User: The target is an M15 family metallopeptidase: MSLINEQAIFLRQMCNLIDYAEQHYATTGGELERTQAQHDANVKAGRSKATRSRHMDRCAIDLHFYQLNDGKFIEVTDKARLQNLGNYWKSLDPKNRWGGDWKNPFDPWHFERGVV

The starting nanobody, numbered sequentially, is: QVQLVESGGGLVQAGGSLRLSCAASGFISDGDVNAWYRQAPGKEREWVAAISALDGSTKYADSVKGRFTISRDNAKNTVYLQMNSLKPEDTAVYYCYVASEDRYWGQGTQVTVSA

In silico complex, binder last:
């Protein structure tokens, strides 16, 4: 399957995930595409040991989730509260991976279409 | 560990209905998401529908909206797929799937829709 086909599938599933998540949280977007320069900076700083990120293929997105408490948005980052969203993402496609299932690093913002 | 057993498949004429069941055994988490997939001969597995164990929220593929209904009976730990107005294009092996921290698949049940 071509990279363009993978990117198109990812994008439609990302929209499905966002629509699902909005039932519970205010949702904002973070990084979609990561450039080679940003990846190299992350490796140099010790933030990544991978040779390539799925963000570099436009097959990952960072999402931030907030709950309104007493007129203020409070970001939700704990695994237990976000596990259903991670599981929903994984239910859409066997290739889908959620960074909240990872232990080193724990990355609850990260949703990707992985390689098989 | 979760085991999933599908039932309810069979042969049906176009326009007919079937109800698939997926019984789960083993560990069940409130955070789980149940889904149905299907695979027609020579094609990739295709997502059909999902239901959240937490709040009962549902989503459907466009190809089945209005014809299929996913539901869950928490007391029986069982998920259903009610399939109405069946078309020959719905012919496939239907797989139950659970996404948790791990992923679990059933072995599938054949649905055949004749013209």
């Amino acid at each position: 399957m071509s990279l363009i086909n993978e990117q198109a599938i990812f994008l439609r599933q990302m929209c499905n995930l966002i629509d699902y998540a909005e039932q519970h949280y205010a949702t904002t977007g973070g990084e979609l595409e990561r450039t080679q320069a940003q990846h190299d900076a992350n490796v140099k700083a010790g933030r990544s040991k991978a040779t390539r990120s799925r963000h570099m293929d436009r097959c990952a997105i960072d999402l931030h989730f907030y709950q309104l408490n007493d007129g203020k948005f409070i970001e939700v980052t704990d695994k237990a509260r976000l596990q259903n969203l991670g599981n929903y993402w994984k239910s859409l496609d066997p290739k889908n991976r959620w960074g909240g299932d990872w232990k080193n690093p724990f990355d609850p913002w990260h949703f990707e279409r992985g390689v098989v | 560990q979760v085991q999933l057993v599908e039932s309810g498949g069979g042969l049906v004429q176009a326009g007919g209905s079937l109800r698939l069941s997926c019984a789960a055994s083993g560990f069940i988490s409130d955070g789980d998401v149940n889904a149905w997939y299907r695979q027609a001969p020579g094609k990739e597995r295709e997502w059909v529908a999902a239901i959240s164990a937490l709040d009962g929220s549902t989503k459907y593929a466009d190809s089945v909206k209005g014809r299929f209904t996913i539901s869950r009976d928490n007391a029986k730990n069982t998920v259903y797929l009610q399939m109405n107005s069946l078309k020959p294009e719905d012919t496939a092996v239907y797989y139950c799937y659970v996404a948790s921290e791990d992923r679990y698949w059933g072995q599938g049940t054949q649905v055949t829709v004749s013209a």

Model: The structures and binding effects described here, however plausible, are computed rather than measured.

User: Binder Ser52, in CDR2, hydrogen-bonds to target Tyr20 and Asn84. Is S52I affinity-enhancing, affinity-reducing or affinity-neutral?

Model: Affinity-enhancing, by prediction, so it becomes the incumbent, the design that subsequent mutations build on and are compared with. Ile52 packs against target Tyr20 and Tyr88, whose rings probably suit a hydrophobic neighbour. Binder Asp55 gains a hydrogen bond to target Tyr20, while Gly31 loses its backbone bond to target Asn84.

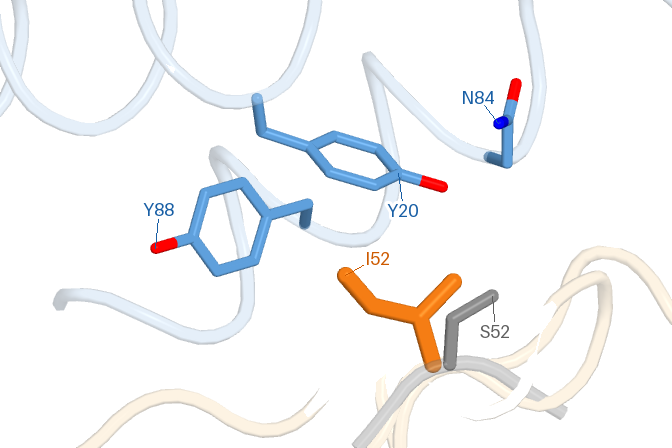
S52I, with the old side chain gray, the new one orange, and target Tyr20, Asn84 and Tyr88 blue. These views use one predicted model apiece and draw its polar contacts as dashes; only those that persist from model to model count as bonds in the text.

User: In CDR3, the Ser100 backbone hydrogen-bonds to target Lys90. Does S100D compromise recognition?

Model: Yes, predicted recognition suffers. Asp100 keeps that bond, and binder Ala99 gains a backbone bond to target Asn87, so the contacts don't explain the decline.

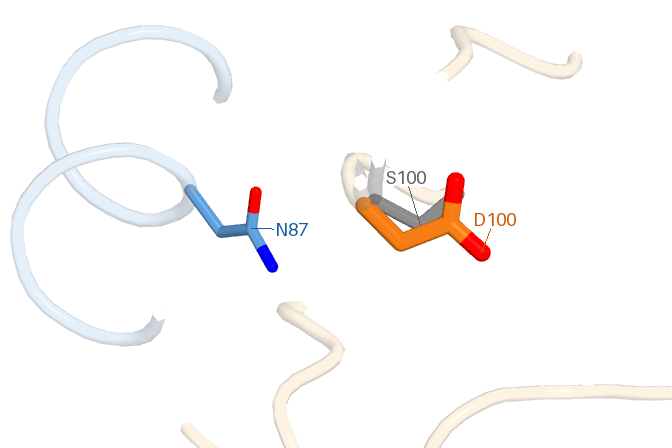
S100D with target Asn87.

User: CDR2's Asp55 touches and hydrogen-bonds to target Tyr20 and His24. Classify binding after D55F as increased, decreased or unchanged.

Model: Sharply decreased in the prediction, with no reliable placement of the binder. Phenylalanine cannot make those hydrogen bonds, which may be the cause.

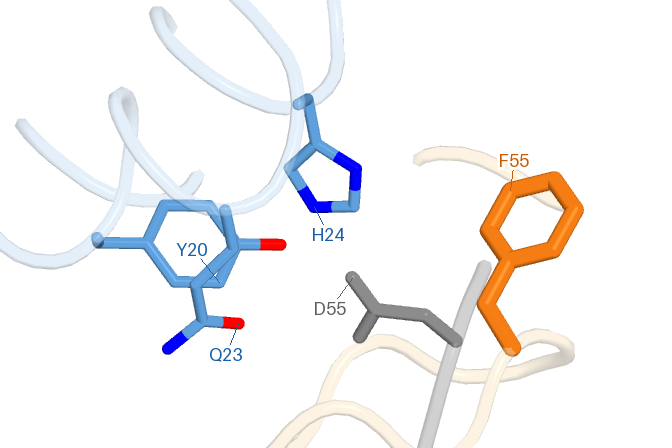
D55F with target Tyr20, Gln23 and His24.

User: Back at binder Ser100, with its backbone bond to target Lys90, does S100Q improve complementarity?

Model: No, modelled binding is far worse, and the complex is uncertain. Since aspartate also loses ground, this loop position may prefer a small side chain.

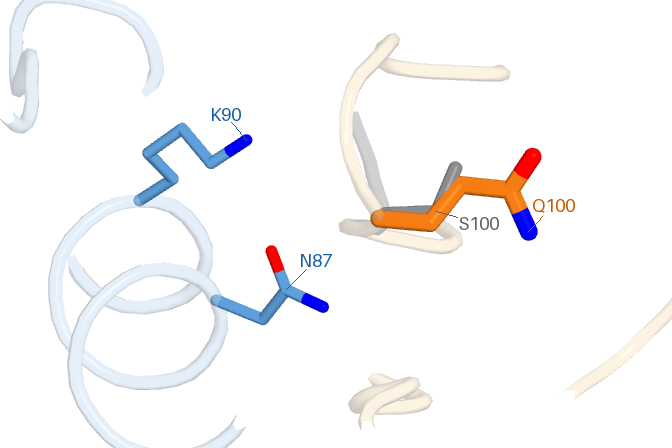
S100Q with target Asn87 and Lys90.

User: CDR2's Ala50 grazes target Ser91, and CDR3's Glu101 forms a salt bridge with target Lys79. Does A50Y/E101H enhance binding?

Model: No, it greatly reduces predicted binding and leaves no dependable structure. Crowding by tyrosine or loss of the charge pair could be responsible, but this step cannot separate them.

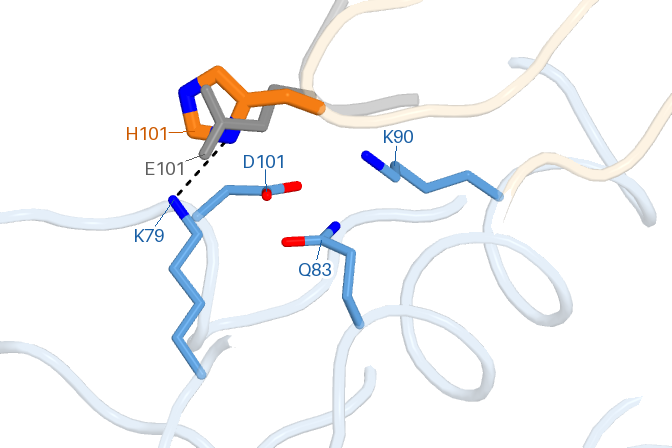
E101H with target Lys79, Gln83, Lys90 and Asp101.

User: Leu54 in CDR2 rests against target Asn84. How would you categorise L54F?

Model: As strongly affinity-reducing, by prediction. Phe54 lies against target His24 instead, and binder Glu101 loses its packing with target Lys79. The ring may fit poorly where leucine sits.

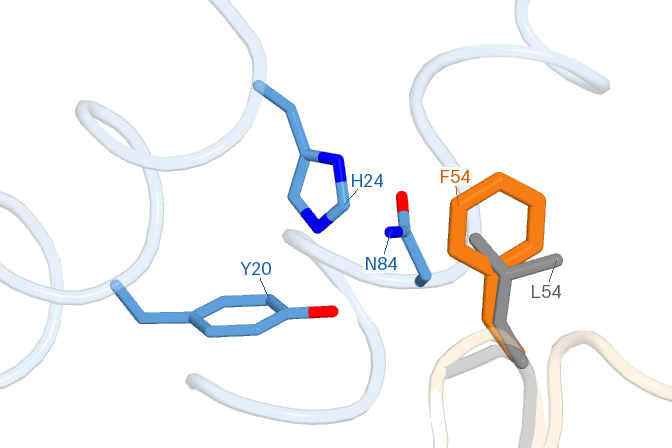
L54F with target Tyr20, His24 and Asn84.

User: CDR3's Ala99 nestles against target Asn87, Lys90 and Ser91. Does A99S compromise recognition?

Model: Yes, computed recognition falls steeply, and no clear binding mode emerges. A hydroxyl may be costly to bury where a methyl group fits against the helix.

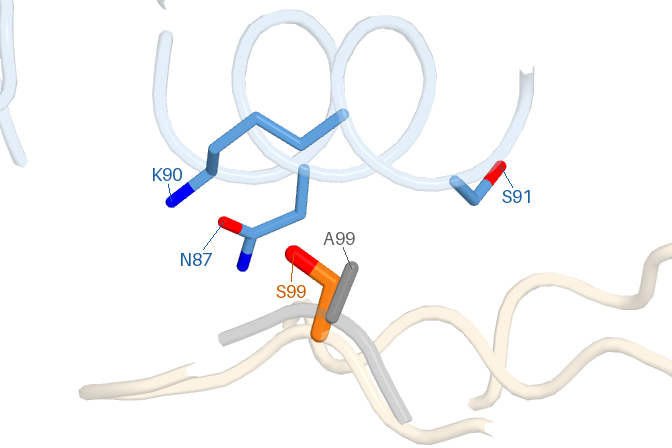
A99S overlaid on the earlier pose, with target Asn87, Lys90 and Ser91.

User: CDR1's Val33 contacts target Asn87, Tyr88 and Ser91, while CDR2's Lys59 contacts target Tyr20 and Tyr88. Classify the effect of V33F/K59R.

Model: Predicted binding is greatly decreased, with no trustworthy pose. Phenylalanine may be too bulky for valine's place, though neither mutation can be blamed individually.

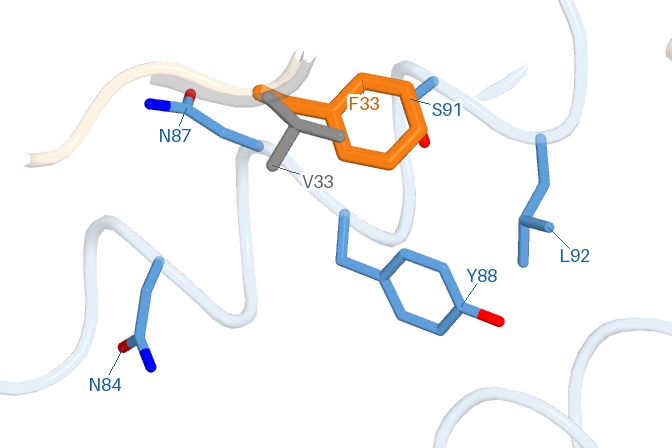
V33F overlaid on the earlier pose, with target Asn87, Tyr88 and Ser91.

User: Does L54K, replacing the binder leucine that leans on target Asn84, improve complementarity?

Model: No, expected binding is about the same, and the incumbent still carries only S52I. Lys54 hardly reaches target Asn84, suggesting that this packing is dispensable and that a flexible chain is easier to accommodate than phenylalanine's ring.

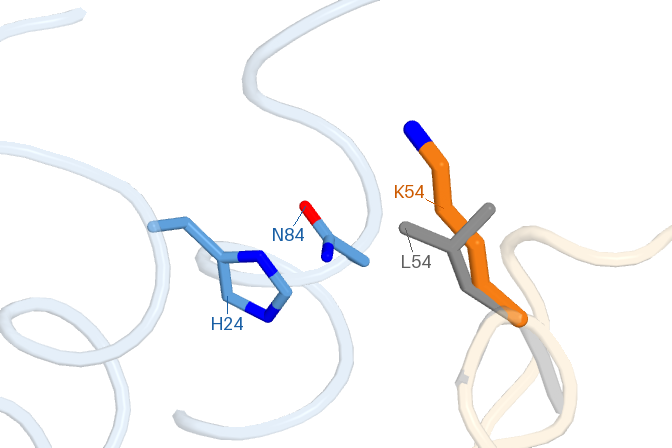
L54K with target His24 and Asn84.

User: Asp32 in CDR1 only brushes target Asn87. Does D32Y enhance binding?

Model: No, predicted binding is essentially unaltered, so Asp32 stays. Tyr32 is just as marginal a contact, which probably explains the tolerance, although binder Ser57 loses its packing against target Tyr20.

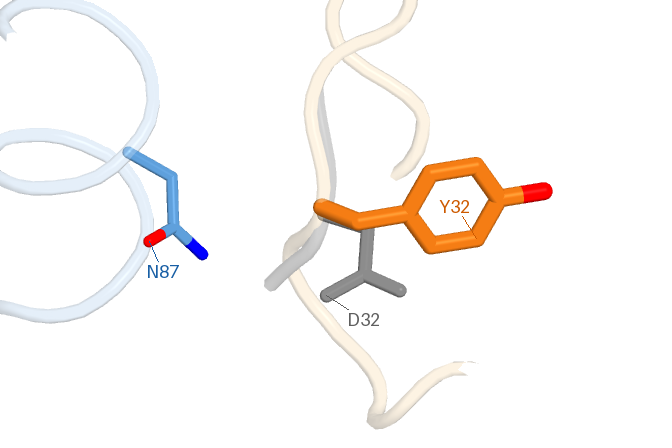
D32Y with target Asn87.

User: CDR3's Tyr97 hydrogen-bonds to the backbone of target Lys90 and lies against target Ser91. Categorise Y97Q.

Model: Severely affinity-reducing in the prediction, with the interface unresolved. Glutamine can form hydrogen bonds, but likely lacks the reach and flat packing surface of tyrosine.

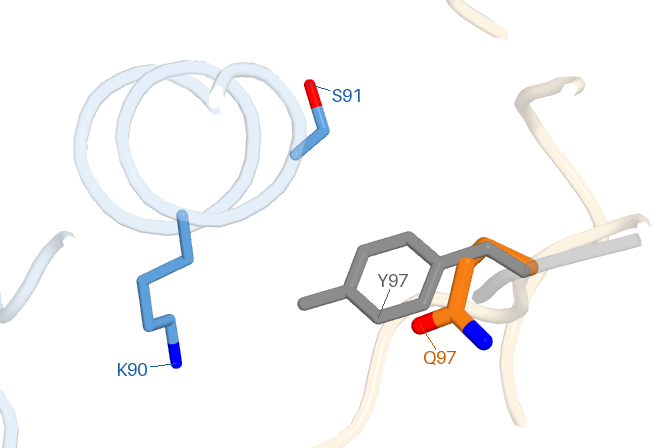
Y97Q overlaid on the earlier pose, with target Lys90 and Ser91.

User: Does D55Q compromise recognition, given binder Asp55's hydrogen bonds to target Tyr20 and His24?

Model: Yes, modelled recognition is badly compromised, and the binder has no settled position. Polarity alone seems insufficient; aspartate's short length or its charge may matter.

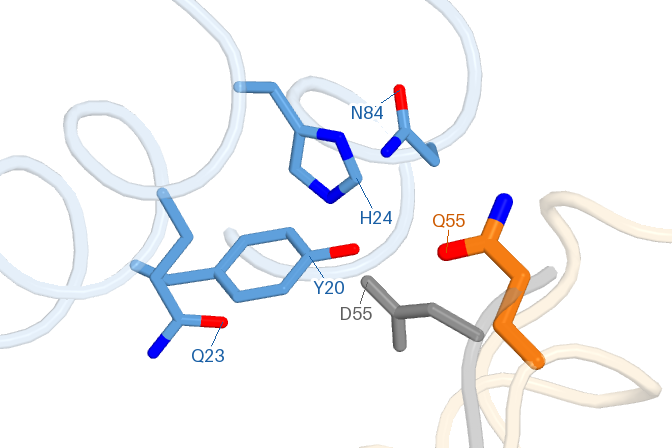
D55Q overlaid on the earlier pose, with target Tyr20 and His24.

User: CDR1's Asp30 makes no lasting target contact, and CDR2's Ser57 touches target Tyr20. Is binding increased, decreased or unchanged by D30S/S57Y?

Model: Increased, as predicted, and both mutations join the incumbent. Tyr57 packs against target Tyr20 and Gln23, while Ser30 has no steady partner. Binder Glu101 gains a backbone bond to target Lys90, although binder Asp55 and Lys59 lose packing contacts. Broader coverage of the helix by the ring is a plausible reason, but removing the charge at position 30 could also contribute.

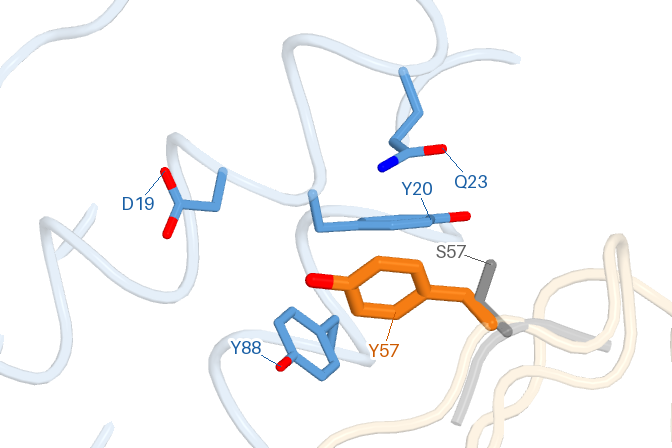
S57Y with target Asp19, Tyr20, Gln23 and Tyr88.

User: In this incumbent, Asp55 still hydrogen-bonds to target Tyr20 and His24. Does D55Y improve complementarity?

Model: No, computed binding worsens greatly, without a credible pose. As with phenylalanine and glutamine, a larger neutral residue apparently cannot stand in for the compact carboxylate.

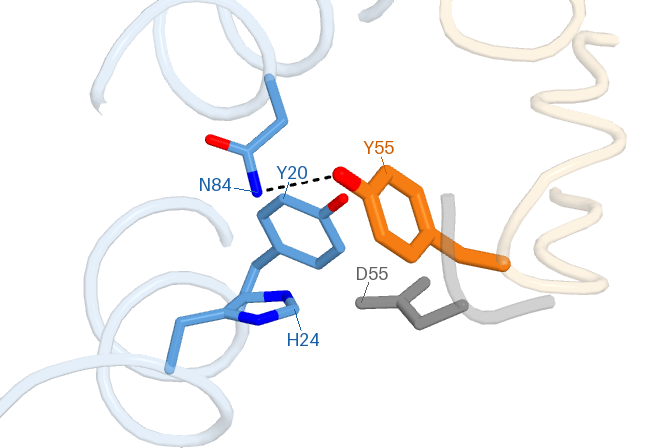
D55Y with target Tyr20, His24 and Asn84.

User: Gly31 in CDR1 hydrogen-bonds through its backbone to target Asn87. Does G31I enhance binding?

Model: No, predicted binding drops sharply, and the contacts cannot be assigned reliably. Isoleucine branches close to the backbone, which may crowd the site or distort the loop.

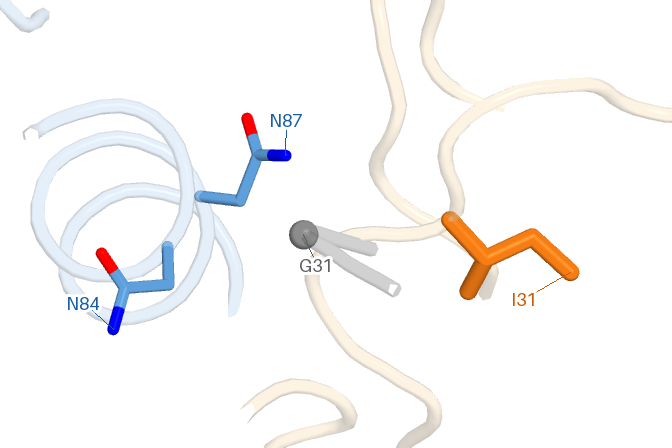
G31I overlaid on the earlier pose, with target Asn84 and Asn87.

User: For the same binder glycine, bonded to target Asn87, categorise G31K.

Model: Affinity-enhancing in the prediction, and it enters the incumbent. Lys31 keeps the backbone bond, packs along target Asn84 and hydrogen-bonds to the backbone of target Ala80. Binder Tyr57 adds contact with target Tyr88, and binder Lys59 forms a salt bridge with target Asp19, while binder Glu101 loses its bond to target Lys90. Unlike isoleucine, a long unbranched chain can probably follow the helix and reach a polar partner.

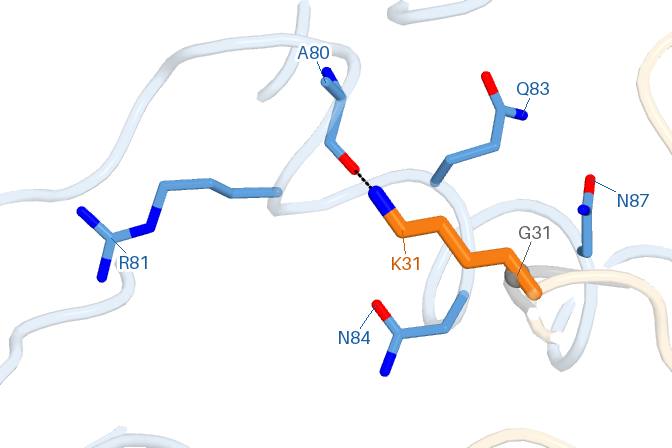
G31K with target Ala80, Asn84 and Asn87.

User: Which design is best overall?

Model: The one carrying D30S/G31K/S52I/S57Y, which is predicted to bind far better than the starting nanobody and has a confidently modelled interface.

Its sequence is: QVQLVESGGGLVQAGGSLRLSCAASGFISSKDVNAWYRQAPGKEREWVAAIIALDGYTKYADSVKGRFTISRDNAKNTVYLQMNSLKPEDTAVYYCYVASEDRYWGQGTQVTVSA

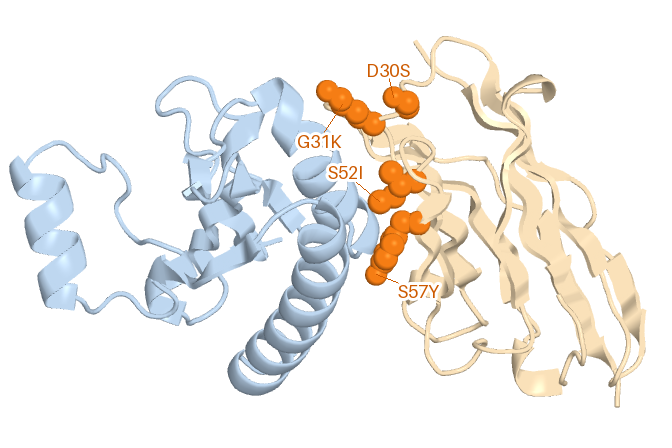
The final complex, with the target pale blue, the binder pale orange and the side chains that differ from the start as orange spheres.

User: What does this target want from a binder?

Model: The predictions favour hydrophobic cover over target Tyr20 and Tyr88, both on helices. Binder Ile52 supplies it alongside Tyr57, whose benefit is seen only together with Ser30. Nearby, they favour specific polar groups: a short, acidic Asp55 for target Tyr20 and His24, and a flexible Lys31 reaching target Ala80. Binder Lys59 and Glu101 pair with the opposite charges of target Asp19 and Lys79.

The target stretch from Asn87 to Pro94 carries much of the remaining interface. It meets the binder's small Val33, Ala99 and Ser100, its aromatic Tyr97, and its Arg103 and framework Tyr37, Trp47 and Trp105, though no step tests these last four.

On the binder, the predictions argue against larger neutral residues at 55, phenylalanine at 54, isoleucine at 31, glutamine at 97, and even modest enlargement at 99 or 100. A50Y/E101H and V33F/K59R are disfavoured as pairs. Tyrosine at 32 and lysine at 54 are tolerated, but bring no expected gain.